The target was a DUF7674 family protein from Lactococcus taiwanensis, and the site was a largely helical surface with a few contributions from loops. The binder was an antibody Fv, comprising the variable domains of a heavy chain (HC) and a light chain (LC).

Target sequence: MINYDNANYVLINKFPKMREIYLEDEDYYEDLPYLFYESEFTPYIMKLIDTNSITQLKEVFEFIEKLLEMGDERLRTLVGVSVVESLFFENKFMENFEELSKLMGKHTLMEFHQCTDFKNRIENEQKK

Starting design: VH: QVQLVQSGAEVQKPGASVKVSCKASGYTYTYLFINWVRQATGQGLEWMGWMILNDGATGYAQKFQGRVTLTRNTSISTAYMELTSLRSEDTAVYYCATPASERLPYIQPFSYWGQGTLVTVSS VL: DIQLTQSPSSLSASVGDSVTITCRASQGINIFLAWYQQRPGKVPEVLIYAASFLQSGVPSRFSGSGSGTDFTLTISSLQPEDVATYYCQKRSPSLNTFGQGTRLEIK

Residues are numbered sequentially along each chain, not by an antibody convention, and those without an HC or LC prefix belong to the target. All structures and changes in binding were computational predictions, untested by experiment.

In the starting model, HC CDR3 lay across V81, E85, S86, F89 and F118, while LC CDR1 also met F89. Around this centre, LC CDR3 engaged L35 and E38, LC CDR2 reached I122, E123 and Q126, and the other HC loops touched Y4, Y34, E73 and R74. Each round modified the best design so far, termed the parent sequence, and was judged against it.

Round 1 combined HC S101G with LC L54Y. The serine had only grazed F118, and the leucine had formed a backbone hydrogen bond with Q126. The pair was predicted to be beneficial and entered the parent sequence. The glycine made no persistent contact and the tyrosine kept the same backbone bond, while HC Y31 gained contact with T77 and HC R103 a salt bridge to E85. A more flexible loop may have let the arginine settle differently, but neither substitution could be credited alone.

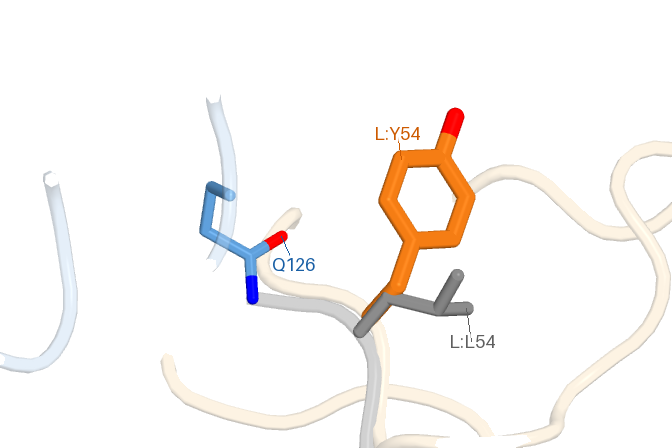
LC L54Y beside Q126, with the old side chain in gray, the new one in orange and the target in blue. Each close-up shows one of several predicted models, with close polar atoms joined by dashes; only those that persist from model to model count as bonds in the text.

Round 2 introduced LC F32L and LC Y49N, replacing a ring that rested on F89 and a framework tyrosine at the edge of I122 and Q126. Predicted affinity fell sharply, and the parent sequence was retained. The leucine still met F89, but the asparagine had no stable partner, and HC L104 lost its own contact with F89. Removing two aromatic side chains may have loosened the packing around that target ring.

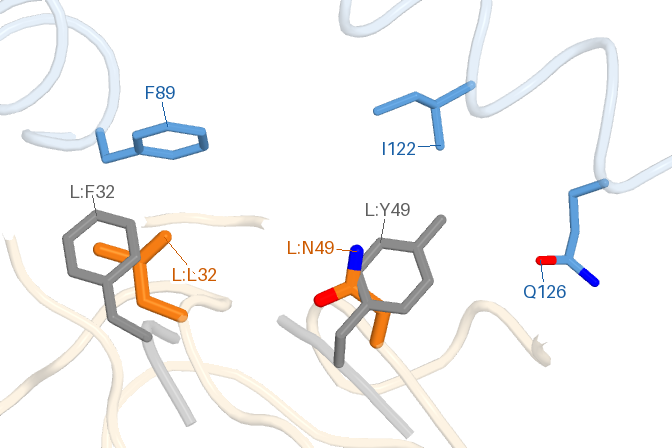
LC F32L and LC Y49N with target residues F89, I122 and Q126.

In round 3, HC A57L accompanied HC R103E. The alanine had touched Y4, while the arginine had formed salt bridges with E85 and E111, hydrogen-bonded to Q114 and lain against F118. The predicted effect was strongly negative, and both were discarded. The leucine reached R74 as well as Y4, and the glutamate kept F118 and paired with R121. Placing a negative charge near two target glutamates was a plausible cost, although the bulkier leucine may also have contributed.

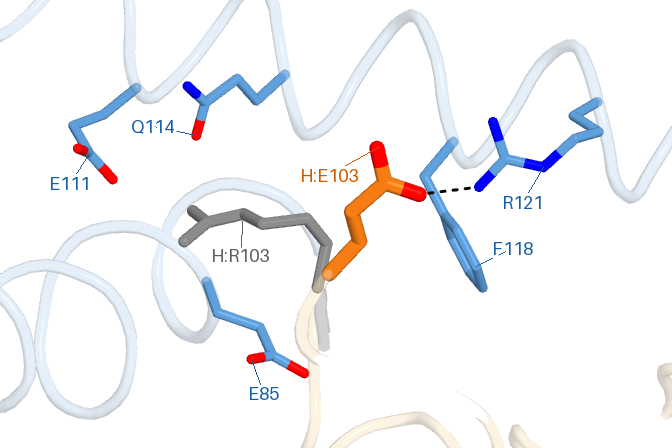
HC R103E among target residues E85, E111, Q114, F118 and R121.

Round 4 tested LC I31N and LC S94H. The isoleucine had brushed F89, whereas the serine had contacted L35 and hydrogen-bonded to E38 through both backbone and side chain. The variant was far inferior by the score and was set aside. The asparagine remained marginal to F89, and the histidine kept L35 and one bond to E38 but lost the backbone bond. A small residue may have fitted better beside E38, though the loss of hydrophobic surface near F89 was another possible cause.

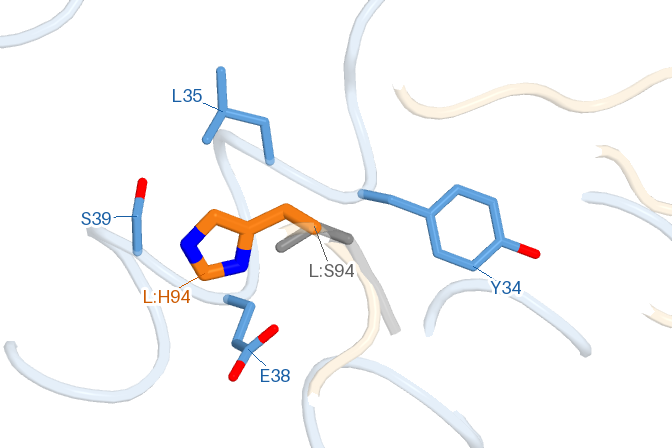
LC S94H with Y34, L35, E38 and S39 of the target.

Round 5 made the single substitution LC F32S, again removing the ring that lay against F89. It was predicted to weaken binding and was not kept. The serine scarcely reached F89, suggesting that this position needed a large nonpolar surface to cover the target phenylalanine.

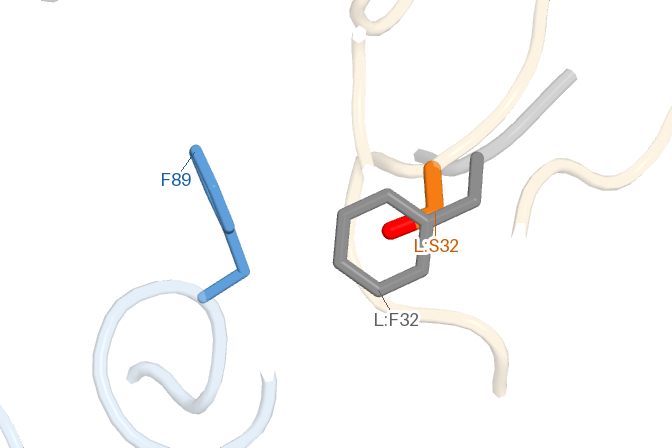
LC F32S next to target F89.

Round 6 paired HC G59R, at a glycine in slight contact with L32, with HC P105S, at a proline resting on V81. Predicted affinity fell, leaving the parent sequence unchanged. The arginine engaged L32 no more firmly, and the serine exchanged the V81 contact for hydrogen bonds to E85. Such bonds must compete with water and may not have repaid the lost hydrophobic packing, although the arginine's share was unresolved.

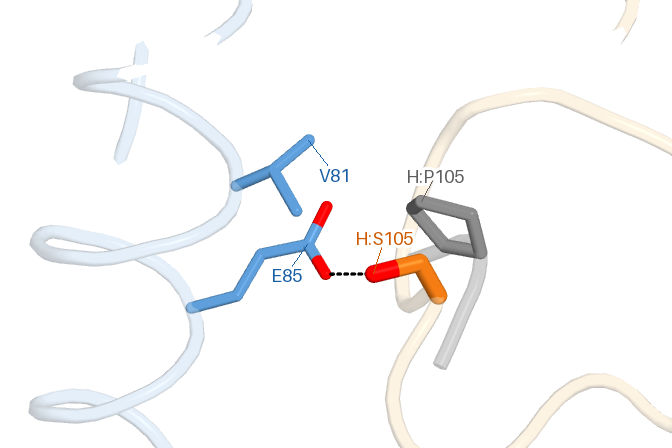
HC P105S with target residues V81 and E85.

Round 7 brought together HC R103L and LC P93A. The arginine had engaged E85, E111, Q114 and F118, and the proline E38 and V81. The combination was predicted to be neutral and was not adopted. The leucine retained only F118, while the alanine contacted Y34 and E38 and made a backbone hydrogen bond to the latter. Backbone bonding to E85 also shifted from HC L104 to HC Y106 and HC I107. Either the arginine's salt bridges were dispensable or the new interactions offset their loss.

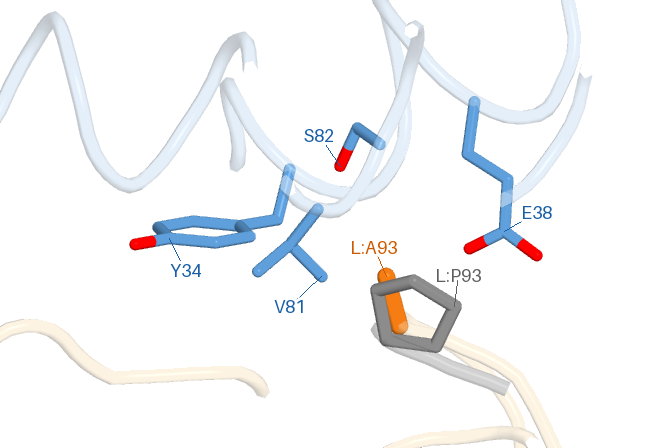
LC P93A amid target residues Y34, E38, V81 and S82.

In round 8, LC N30S replaced an asparagine that hydrogen-bonded to the backbone of F89. The substitution was predicted to be deleterious and was dropped. Serine made the same bond, so the contacts did not explain the difference.

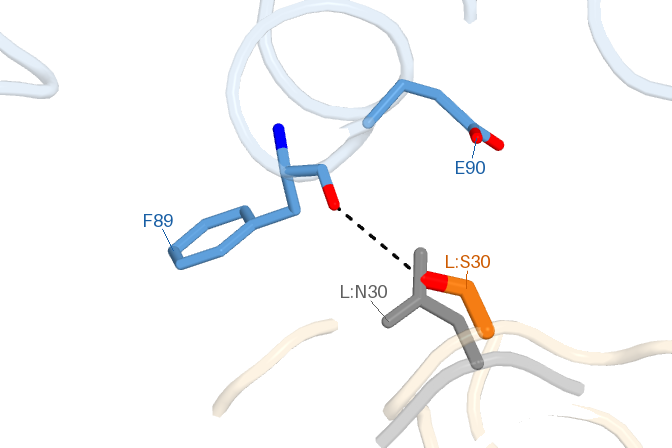
LC N30S near F89 and E90 of the target.

Round 9 combined HC D55E, at an aspartate lying against R74, with LC N30P, at the asparagine bonded to F89. Together they were predicted to weaken binding greatly, and the parent sequence stood. The glutamate formed a salt bridge with R74, but the proline lost the F89 bond and merely skimmed E90, and the bond between LC S92 and E38 disappeared. Proline's inability to donate a hydrogen bond and its restricted backbone offered a likely, though unisolated, cause.

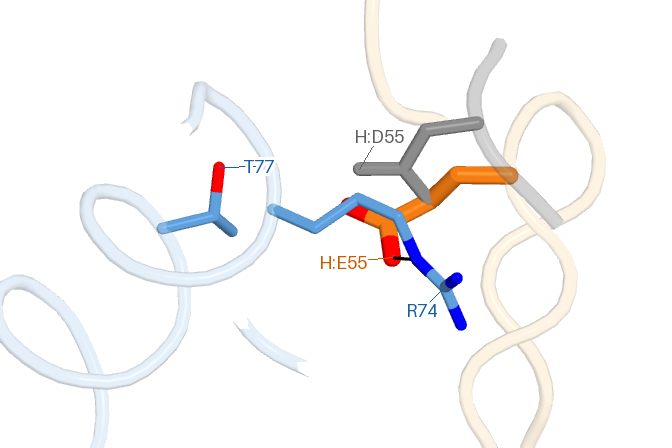
HC D55E with target residues R74 and T77.

Round 10 applied the reversion HC G101S together with HC P105L. The glycine had lacked a lasting contact, and the proline had rested on V81. Predicted affinity rose, and this variant became the parent sequence. The serine lay against F118, while the leucine kept V81 and added a backbone hydrogen bond to E85. HC L104 extended to F88 and K119, although HC R103 lost both salt bridges. Unlike proline, leucine offers a backbone NH along with a nonpolar side chain, which may have suited the adjacent valine and glutamate, but its effect was not separated from the reversion.

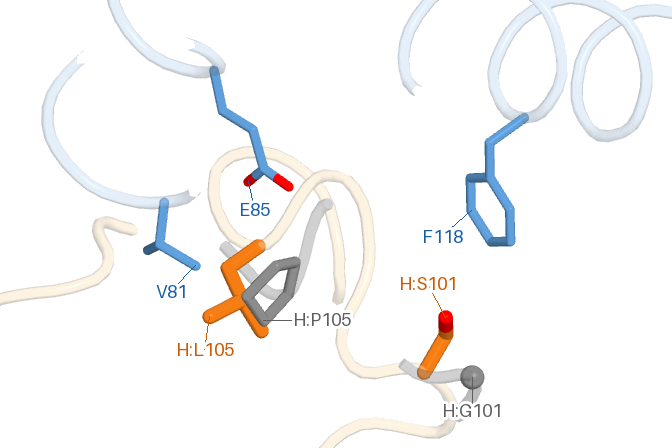
HC P105L and HC G101S with target residues V81, E85 and F118.

Round 11 examined HC G56I and HC R103P. The glycine had been in marginal contact with R74, and the arginine still bonded to Q114 and lay on F118. The predicted effect was negative, so neither was carried forward. The isoleucine packed against R74 and the proline kept F118, but the Q114 bond was lost, as were the bond from HC Y31 to E73 and the contact of HC S101 with F118. Either adding a proline or replacing a glycine could have distorted a loop.

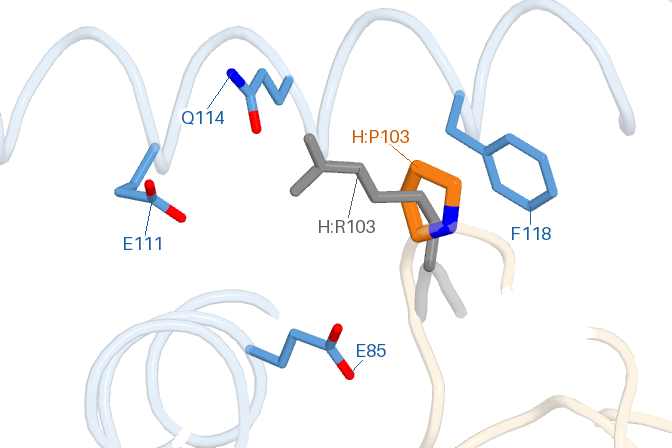
HC R103P with E85, E111, Q114 and F118 of the target.

In round 12, HC L104H and HC L105K replaced neighbouring leucines. The first had nestled among E85, F88, F89, C115, F118 and K119, the second had covered V81, and both had made backbone bonds to E85. The variant was inferior by the score and was rejected. The histidine added hydrogen bonds to E85 and the Q114 backbone but lost F88, F89 and K119, while the lysine left V81 and hardly met E85. Polar groups appeared to be poor replacements for hydrophobic packing here, even beside an acidic residue.

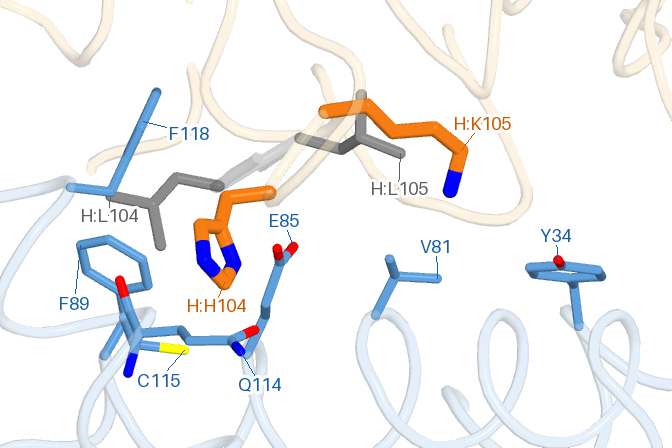
HC L104H and HC L105K with target residues including V81, E85, F89, Q114 and F118.

Round 13 joined HC G59M to LC F53P. The glycine had grazed L32, and the phenylalanine had lain across I122, E123 and Q126. Predicted affinity was essentially unchanged, and the parent sequence was kept. The methionine packed against L32 and L35, whereas the proline made no sustained contact and LC Y54 lost its bond to Q126. A gain at one edge may have balanced a loss at the other, or both positions may have mattered little.

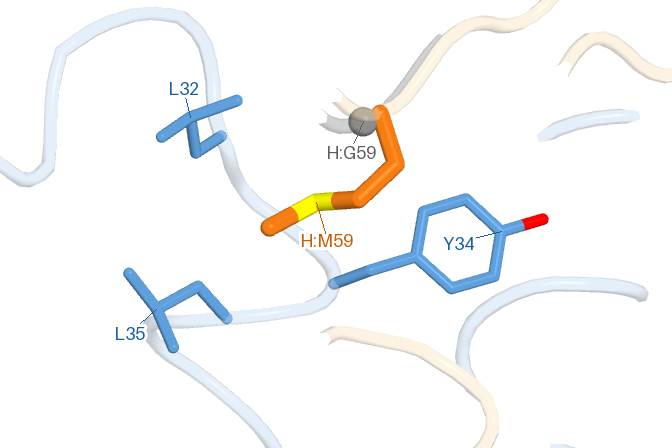
HC G59M beside target residues L32, Y34 and L35.

Round 14 tested HC Y106I alone. The tyrosine had contacted E38, E85, S86 and F89 and hydrogen-bonded to S86. The substitution was predicted to strengthen binding and was accepted. The isoleucine touched only S86 and F89, without the hydrogen bond, but LC I31 gained packing against F89 and LC P93 against E38. The more compact side chain may have allowed the LC loops to sit closer to the target.

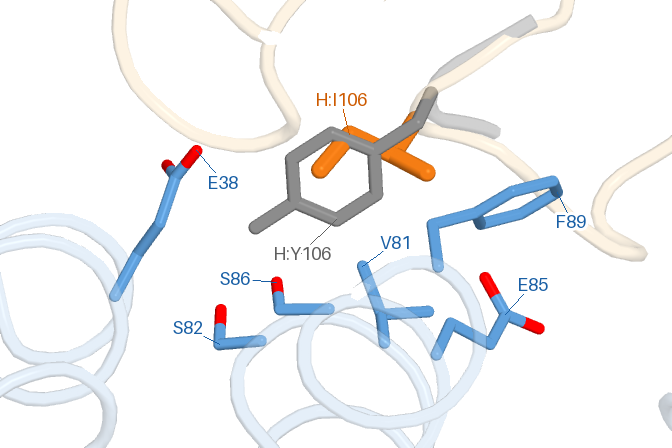
HC Y106I among target residues E38, V81, S82, E85, S86 and F89.

The best design overall thus carried HC P105L, HC Y106I and LC L54Y, with HC S101 restored. It was far superior to the starting design by the score, and its interface was modelled with confidence.

Final design: VH: QVQLVQSGAEVQKPGASVKVSCKASGYTYTYLFINWVRQATGQGLEWMGWMILNDGATGYAQKFQGRVTLTRNTSISTAYMELTSLRSEDTAVYYCATPASERLLIIQPFSYWGQGTLVTVSS VL: DIQLTQSPSSLSASVGDSVTITCRASQGINIFLAWYQQRPGKVPEVLIYAASFYQSGVPSRFSGSGSGTDFTLTISSLQPEDVATYYCQKRSPSLNTFGQGTRLEIK

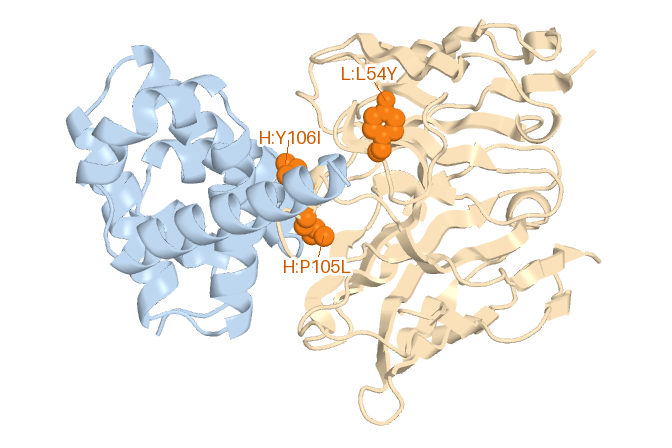
The final complex, with the target in pale blue, the binder in pale orange and the side chains that differ from the start as orange spheres.

Taken together, the predictions favoured a hydrophobic, aliphatic stretch at HC positions 104 to 107, covering V81, F88, F89 and F118 while its backbone hydrogen-bonded to E85. Around F89 they preferred the aromatic LC F32 and the amide of LC N30, each supported by a single substitution. Paired substitutions pointed more tentatively to a small hydrogen-bonding residue at LC position 94, facing E38, and to some tolerance at LC positions 53 and 93. HC position 103 contacted F118 with every residue tried and did not appear to need its salt bridges. The changes to avoid, mostly inferred from pairs, were polar or charged side chains at HC positions 104 and 105, glutamate or proline at HC position 103, and loss of the LC residues enclosing F89. An added hydrogen bond or salt bridge was not in itself a reliable sign of higher predicted affinity.